Scientist: The target is acylphosphatase, with this sequence: MSRARAHVVVSGKVQGVYFRSETRDQALALGVTGWIRNRTDGTVEGVFEGDREMVEKLVRWCWQGPPAAEVSNVQVEWQDYTGEFSGFKIAF

The starting minibinder is: DEEKERLIELAVKLFKAFAERLGISEAVVYLASEQFADLVYFIARELGFSEEEAEEIHRRVSRALREYVRRLARR

Co-folded model of the target and the binder:
């Protein structure tokens, strides 16, 4: 069972569409920890940690996003697992 | 705990009354409701709720408002 950490930046019509809230729901269902936030440049940024397969599923979900979203890109940087998160939250 | 429940209830009721009175568009109500839920997080922190409590308040307000705006979209 390998563990993974992904730093993601989601672009498109992704703010004001409950992207953060839906990502939190998805992450909790997959057992993925980390955080997600809106950036001032209009993107959504997050860090996802957990089982590699589950983190990959969450990254894949980000390409779809919530119903009102129009995702144009998901930029992913894979990083070393840290284990620093106990849950998944929206950051401000 | 009673104050937490009261804040959640008040926030959801106030947003719904505001949105209904103004007749704002679907796109604007989605954005406004999400931003309002964020504002409630900061209000909760100002009122002295812990970070964990404010996160719960934000989650519950967000969930309630998300359901509301999605029902409006189905009208």
């Amino acid at each position: 069972m390998s563990r993974a950490r992904a730093h993601v930046v989601v672009s498109g019509k992704v703010q004001g569409v409950y992207f953060r809230s839906e990502t939190r729901d998805q992450a909790l269902a997959l057992g993925v920890t980390g955080w997600i936030r809106n950036r001032t440049d209009g993107t959504v940024e997050g860090v996802f940690e957990g089982d590699r397969e589950m983190v990959e599923k969450l990254v894949r979900w980000c390409w779809q996003g919530p119903p009102a979203a129009e995702v144009s890109n998901v930029q992913v940087e894979w990083q070393d697992y840290t284990g620093e998160f106990s849950g998944f939250k929206i950051a401000f | 705990d009673e104050e937490k429940e009261r804040l959640i209830e008040l926030a959801v009721k106030l947003f719904k009354a505001f949105a209904e009175r103004l007749g704002i568009s679907e796109a604007v109500v989605y954005l406004a409701s999400e931003q309002f839920a964020d504002l409630v997080y900061f209000i909760a922190r100002e009122l002295g709720f812990s970070e964990e409590e404010a996160e719960e308040i934000h989650r519950r307000v967000s969930r309630a408002l998300r359901e509301y705006v999605r029902r409006l979209a189905r009208r």

All structures and binding effects here are computed predictions rather than measurements.

The binder's Arg66, in helix 3, rests against the target's Tyr18 and Glu22, hydrogen-bonds to Ser21 and forms salt bridges with Glu22 and Asp25. How would Arg66Val change engagement?

Colleague: Predicted engagement is about the same, so the starting design remains our reference. Valine keeps only the Tyr18 contact, which suggests that arginine's polar contacts add little net benefit.

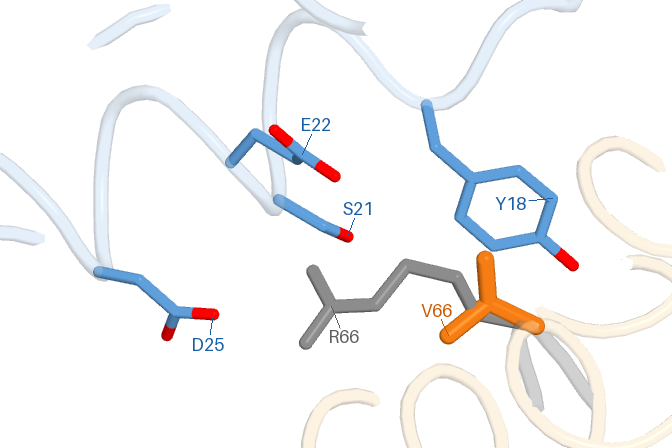
Arg66Val is shown with the old side chain gray, the new one orange, and target Tyr18, Ser21, Glu22 and Asp25 blue. The close-ups each come from a single predicted structure, whose polar contacts are dashed; only those that persist from model to model count as bonds in the text.

Scientist: The binder's Glu34, in helix 2, hydrogen-bonds to the target backbone at Gly16 and Tyr18 and pairs with Arg20, fitting against each. Should Glu34Met be avoided?

Colleague: Yes, predicted binding drops sharply, and no reliable bound arrangement emerges. The carboxylate probably anchors the binder to this loop by accepting backbone hydrogen bonds beside a positive charge, a role methionine cannot fill.

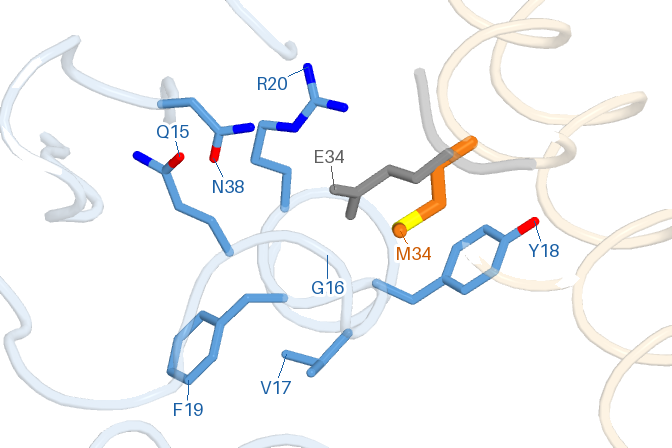
Glu34Met is shown with target residues including Gly16, Tyr18 and Arg20.

Scientist: The binder's Leu31, in helix 2, lies against the target's Gly16. What is your best estimate for Leu31Asn?

Colleague: It preserves binding, by this prediction. Asparagine still meets Gly16, and their backbones form a hydrogen bond. A large hydrophobic side chain seems unnecessary here.

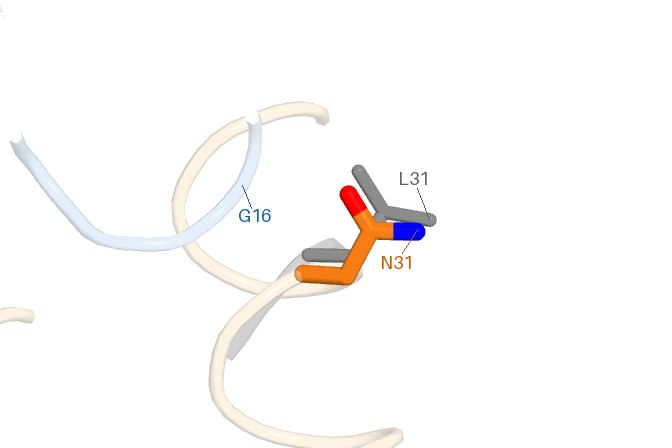
Leu31Asn is shown beside target Gly16.

Scientist: Farther along that helix, Phe42 contacts the target's Phe92. How would Phe42His affect engagement?

Colleague: It leaves modelled engagement essentially unchanged. Histidine also meets Phe92, so its ring may be an adequate substitute. Elsewhere, the binder's His58 loses contact with target Ile90, and Arg66 loses its hydrogen bond to target Ser21.

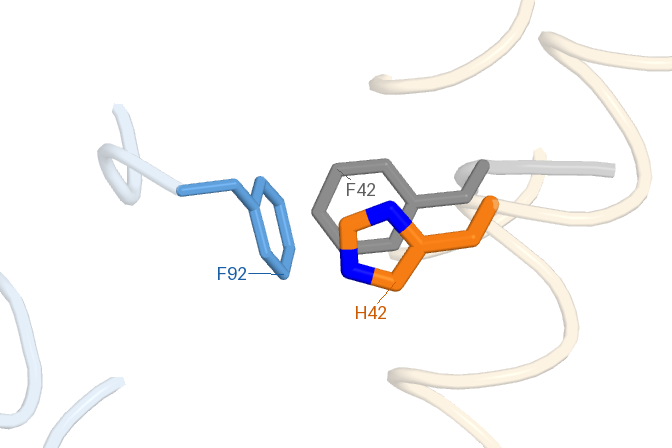
Phe42His is shown beside target Phe92.

Scientist: In helix 2, the binder's Tyr30 leans on the target's Tyr18 and Ala68, Ser33 hydrogen-bonds to Tyr18, and Phe42 meets Phe92. Should Tyr30Phe/Ser33Arg/Phe42Leu be avoided?

Colleague: Yes, computed binding is far weaker, and the binder cannot be placed with confidence. A bulky arginine replacing serine might crowd Tyr18, but this mutant doesn't separate the changes.

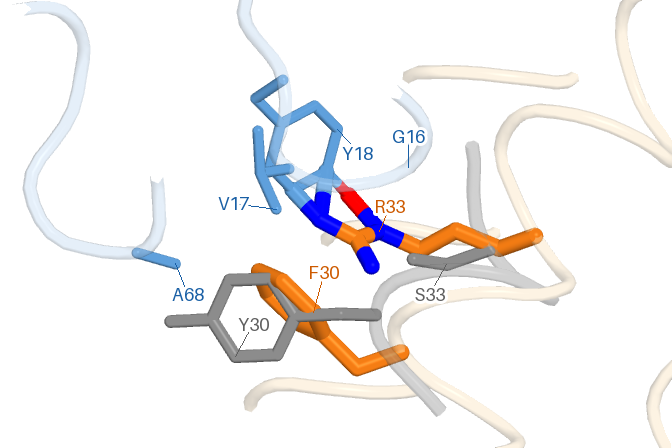
Tyr30Phe/Ser33Arg is shown with target Gly16, Val17, Tyr18 and Ala68.

Scientist: The binder's Leu65, in helix 3, only grazes the target's Tyr18. Would you estimate that Leu65Val strengthens, weakens or preserves binding?

Colleague: It is expected to preserve it. Valine is similarly peripheral, which may explain the tolerance. The binder's Glu55 gains a salt bridge to target Lys89, while Tyr30, Arg63 and Arg66 lose their respective links to target Ala68, Asp25 and Ser21.

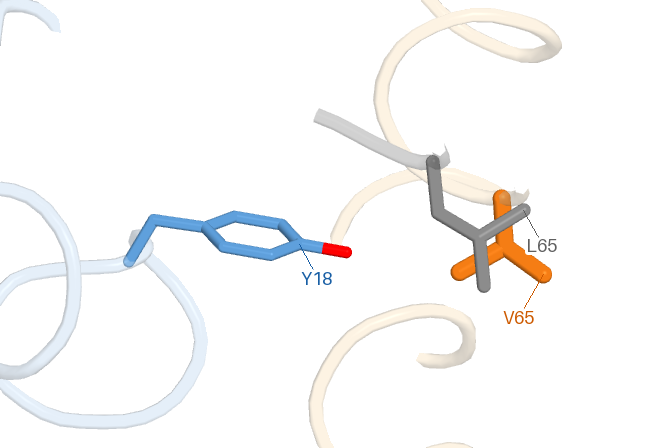
Leu65Val is shown near target Tyr18.

Scientist: The binder's Ser33 bonds to target Tyr18. Its Asp38, in helix 2, pairs with target Arg20 and touches Phe92, while its Arg70, in helix 3, pairs with target Glu22. How would Ser33Asp/Asp38Pro/Arg70Lys change engagement?

Colleague: It greatly weakens predicted engagement, leaving no trustworthy complex. Proline removes the charge facing Arg20 and may distort the helix, although the other changes could contribute.

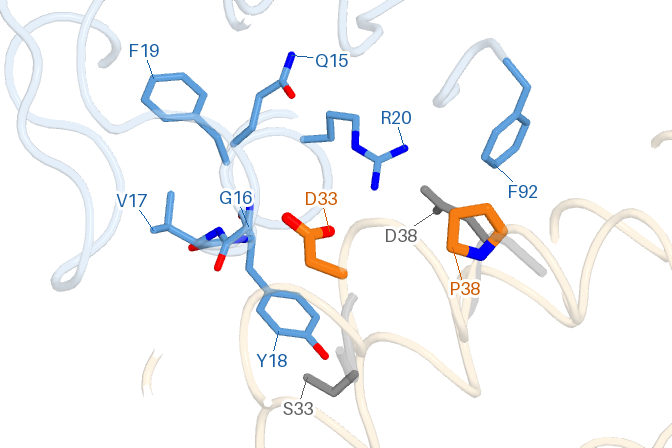
Ser33Asp/Asp38Pro is laid onto the earlier design's pose, near target Tyr18, Arg20 and Phe92.

Scientist: Asp38Trp alone replaces that same partner of the target's Arg20 and Phe92. Should it be avoided?

Colleague: Yes, modelled binding falls steeply, and the binder's placement becomes uncertain. This implicates position 38 directly. A small acid probably suits the space beside Arg20, whereas tryptophan is bulky and cannot form a salt bridge.

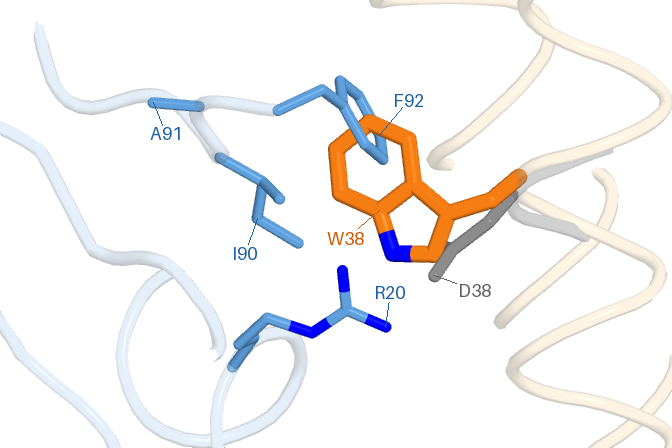
Asp38Trp is laid onto the earlier design's pose, with target Arg20, Ile90, Ala91 and Phe92.

Scientist: What is your best estimate for Tyr30Arg, replacing the binder's ring against target Tyr18 and Ala68?

Colleague: It strengthens binding, by this prediction, and becomes the reference. Arginine keeps those contacts and adds target Val17, although the binder's Arg66 loses its Ser21 hydrogen bond. The long, flexible side chain may follow the target loop better than a rigid ring does.

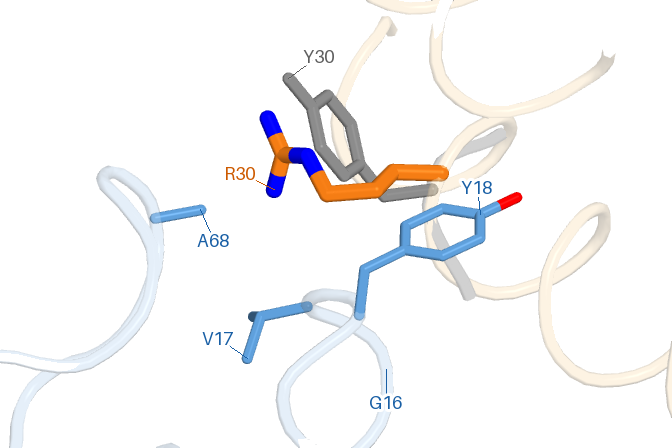
Tyr30Arg is shown with target Gly16, Val17, Tyr18 and Ala68.

Scientist: The binder's Arg6, in helix 1, has no lasting target contact. In helix 3, His58 sits against target Ile90 and Phe92, and Leu65 brushes Tyr18. How would Arg6Glu/His58Asp/Leu65Asp alter engagement?

Colleague: Computed engagement is much weaker than the reference's, with no dependable docking position. Aspartates may be poorly suited to those hydrophobic neighbours, or may destabilize helix 3, but no single change can be blamed.

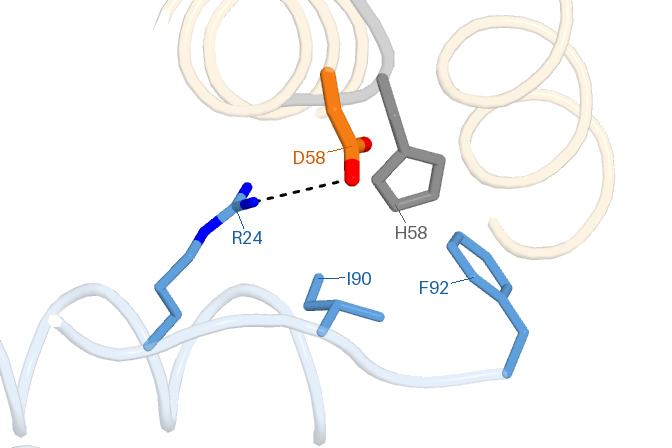
His58Asp is shown with target Arg24, Ile90 and Phe92.

Scientist: The binder's Glu55, in helix 3, rests against the target's Lys89. Should Glu55Gln be avoided?

Colleague: No, it boosts predicted binding and joins Tyr30Arg in the reference. Glutamine keeps the Lys89 contact and hydrogen-bonds to the backbone of target Ile90. Its amide can donate a hydrogen bond, unlike glutamate's carboxylate, which probably suits this strand. The binder's His58 also trades its Ile90 contact for a hydrogen bond to target Arg24, and Arg66 regains its bond to Ser21.

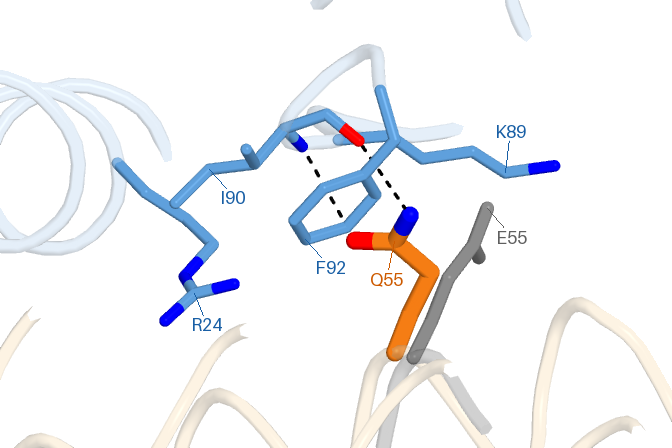
Glu55Gln is shown with target Arg24, Lys89, Ile90 and Phe92.

Scientist: The binder's Glu51, in helix 3, pairs with target Lys89 in the starting design but only skims it in the reference. Does Glu51Ile strengthen, weaken or preserve binding?

Colleague: It weakens it greatly, by this prediction. Isoleucine makes no persistent target contact, but losing so slight a touch doesn't explain the drop. Longer-range attraction to Lys89 might matter.

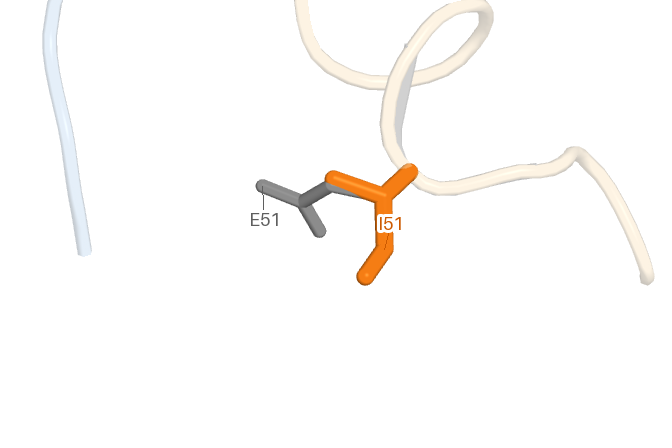
Glu51Ile is shown with the old binder laid onto the new pose and no target residue close enough to draw.

Scientist: The binder's Leu31 now only grazes target Gly16, Ser33 hydrogen-bonds to target Tyr18, and Arg74, in helix 3, has no regular target partner. How would Leu31Ala/Ser33Gly/Arg74Ala change engagement?

Colleague: It strengthens modelled engagement, and all three changes enter the reference. Ala31 brushes Gly16, Gly33 just reaches Tyr18, and Ala74 stays out of the interface. The binder's Arg30 and Glu34 gain backbone hydrogen bonds to Tyr18. Smaller side chains may let helix 2 settle against the loop, though the credit belongs to the set.

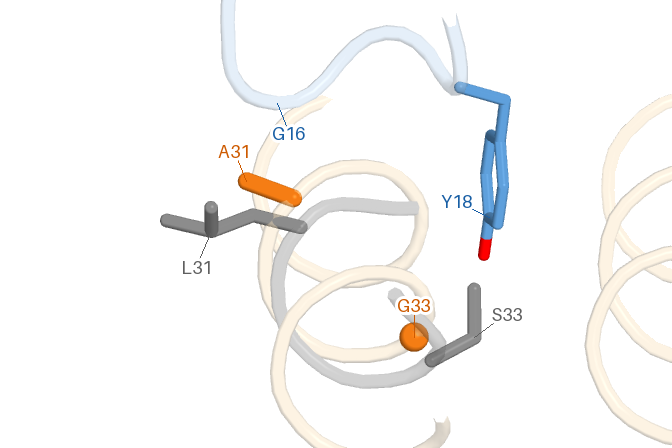
Leu31Ala/Ser33Gly is shown with target Gly16 and Tyr18.

Scientist: The binder's Asp38 pairs with target Arg20 and touches Phe92, while Glu52, in helix 3, lacks a stable target contact. Its Arg66 meets target Tyr18 and Glu22, bonds to Ser21 and pairs with Asp25. Should Asp38Asn/Glu52Leu/Arg66Ile be avoided?

Colleague: Yes, predicted binding drops. Asn38 keeps Phe92 but loses the salt bridge, Leu52 remains uninvolved, and Ile66 retains only the packing against Tyr18 and Glu22. Since valine is tolerated at 66, the missing charge at 38 is a plausible cause, though it isn't isolated here.

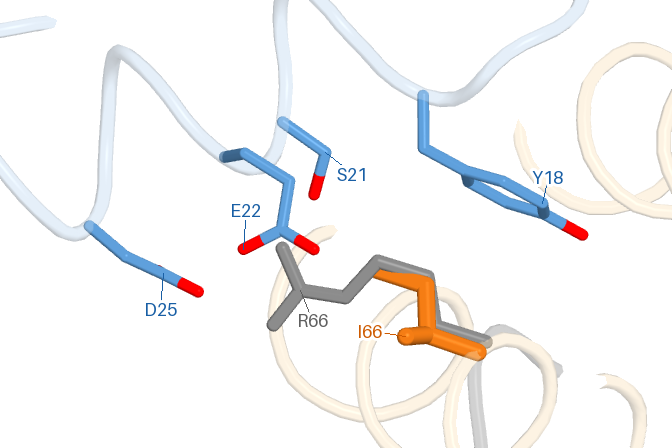
Arg66Ile is shown with target Tyr18, Ser21, Glu22 and Asp25.

Scientist: What is your estimate for Arg66Lys alone, at that same binder position facing target Tyr18, Ser21, Glu22 and Asp25?

Colleague: Computed binding is preserved, and the reference keeps arginine. Lysine lies against Tyr18 and Glu22 and pairs with Glu22 instead of Asp25, without the Ser21 bond. The binder's Ser62 also gains contact with Tyr18. The exact polar partners at 66 again seem unimportant.

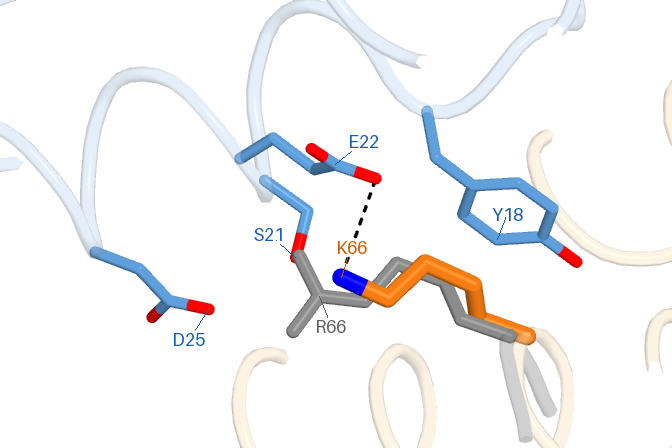
Arg66Lys is shown with target Tyr18, Ser21, Glu22 and Asp25.

Scientist: The binder's Glu2 in helix 1, Ser25 in a loop and Val28 in helix 2 make no sustained target contact. How would Glu2Thr/Ser25Pro/Val28Thr change engagement?

Colleague: Predicted engagement stays about level, so the reference stands. The replacements also stay out of the interface, which probably explains the indifference.

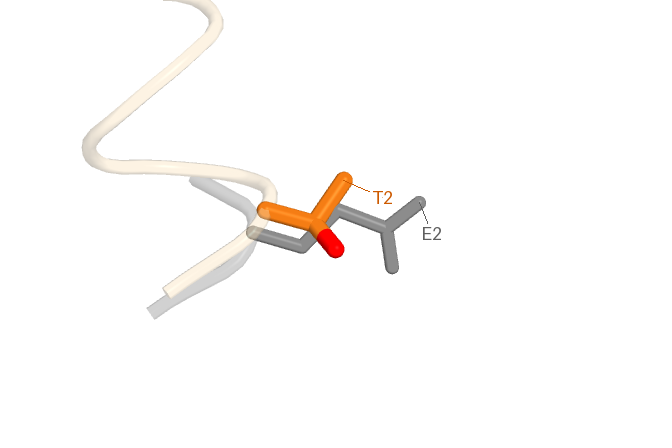
Glu2Thr is shown with no target residue close enough to draw.

Scientist: Which design is best overall?

Colleague: The one carrying Tyr30Arg/Leu31Ala/Ser33Gly/Glu55Gln/Arg74Ala. It is predicted to bind far better than the start, with a confidently modelled interface.

Its sequence is: DEEKERLIELAVKLFKAFAERLGISEAVVRAAGEQFADLVYFIARELGFSEEEAQEIHRRVSRALREYVRRLAAR

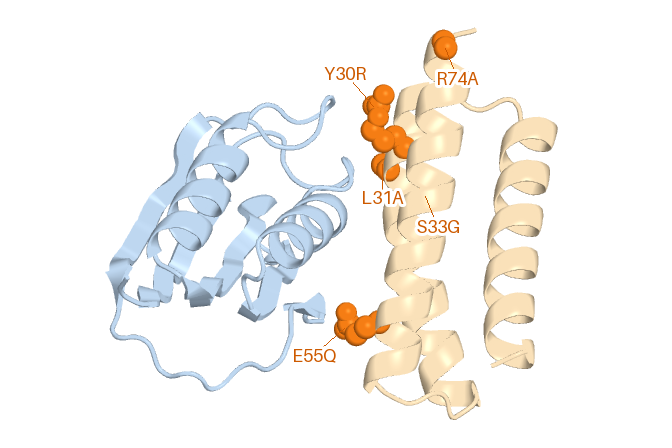
The final complex is shown with the target pale blue, the binder pale orange, and side chains that differ from the start as orange spheres.

Scientist: What does this target want from a binder?

Colleague: The predictions favor acids at binder positions 34 and 38, both facing target Arg20, with Glu34 also holding the loop backbone at Gly16 and Tyr18. Nearby, they favor arginine at 30, spanning target Val17, Tyr18 and Ala68. Small residues at 31 and 33 are supported too, though only as a set with Ala74.

At the target strand, they favor glutamine at 55, bonding to the Ile90 backbone, and keeping glutamate at 51. The binder's Tyr41, Phe42 and His58 gather around target Phe92, with histidine also acceptable at 42. Its Arg59 and Arg63 meet target Arg24 and Asp25, but their importance is untested. Position 66 accepts arginine, lysine or valine, all of which touch Tyr18.

The predictions argue against hydrophobic replacements for the acids at 34, 38 and 51. Less certainly, because the evidence comes from combined changes, they also discourage charged residues at 33, proline or asparagine at 38, and aspartate at 58 or 65.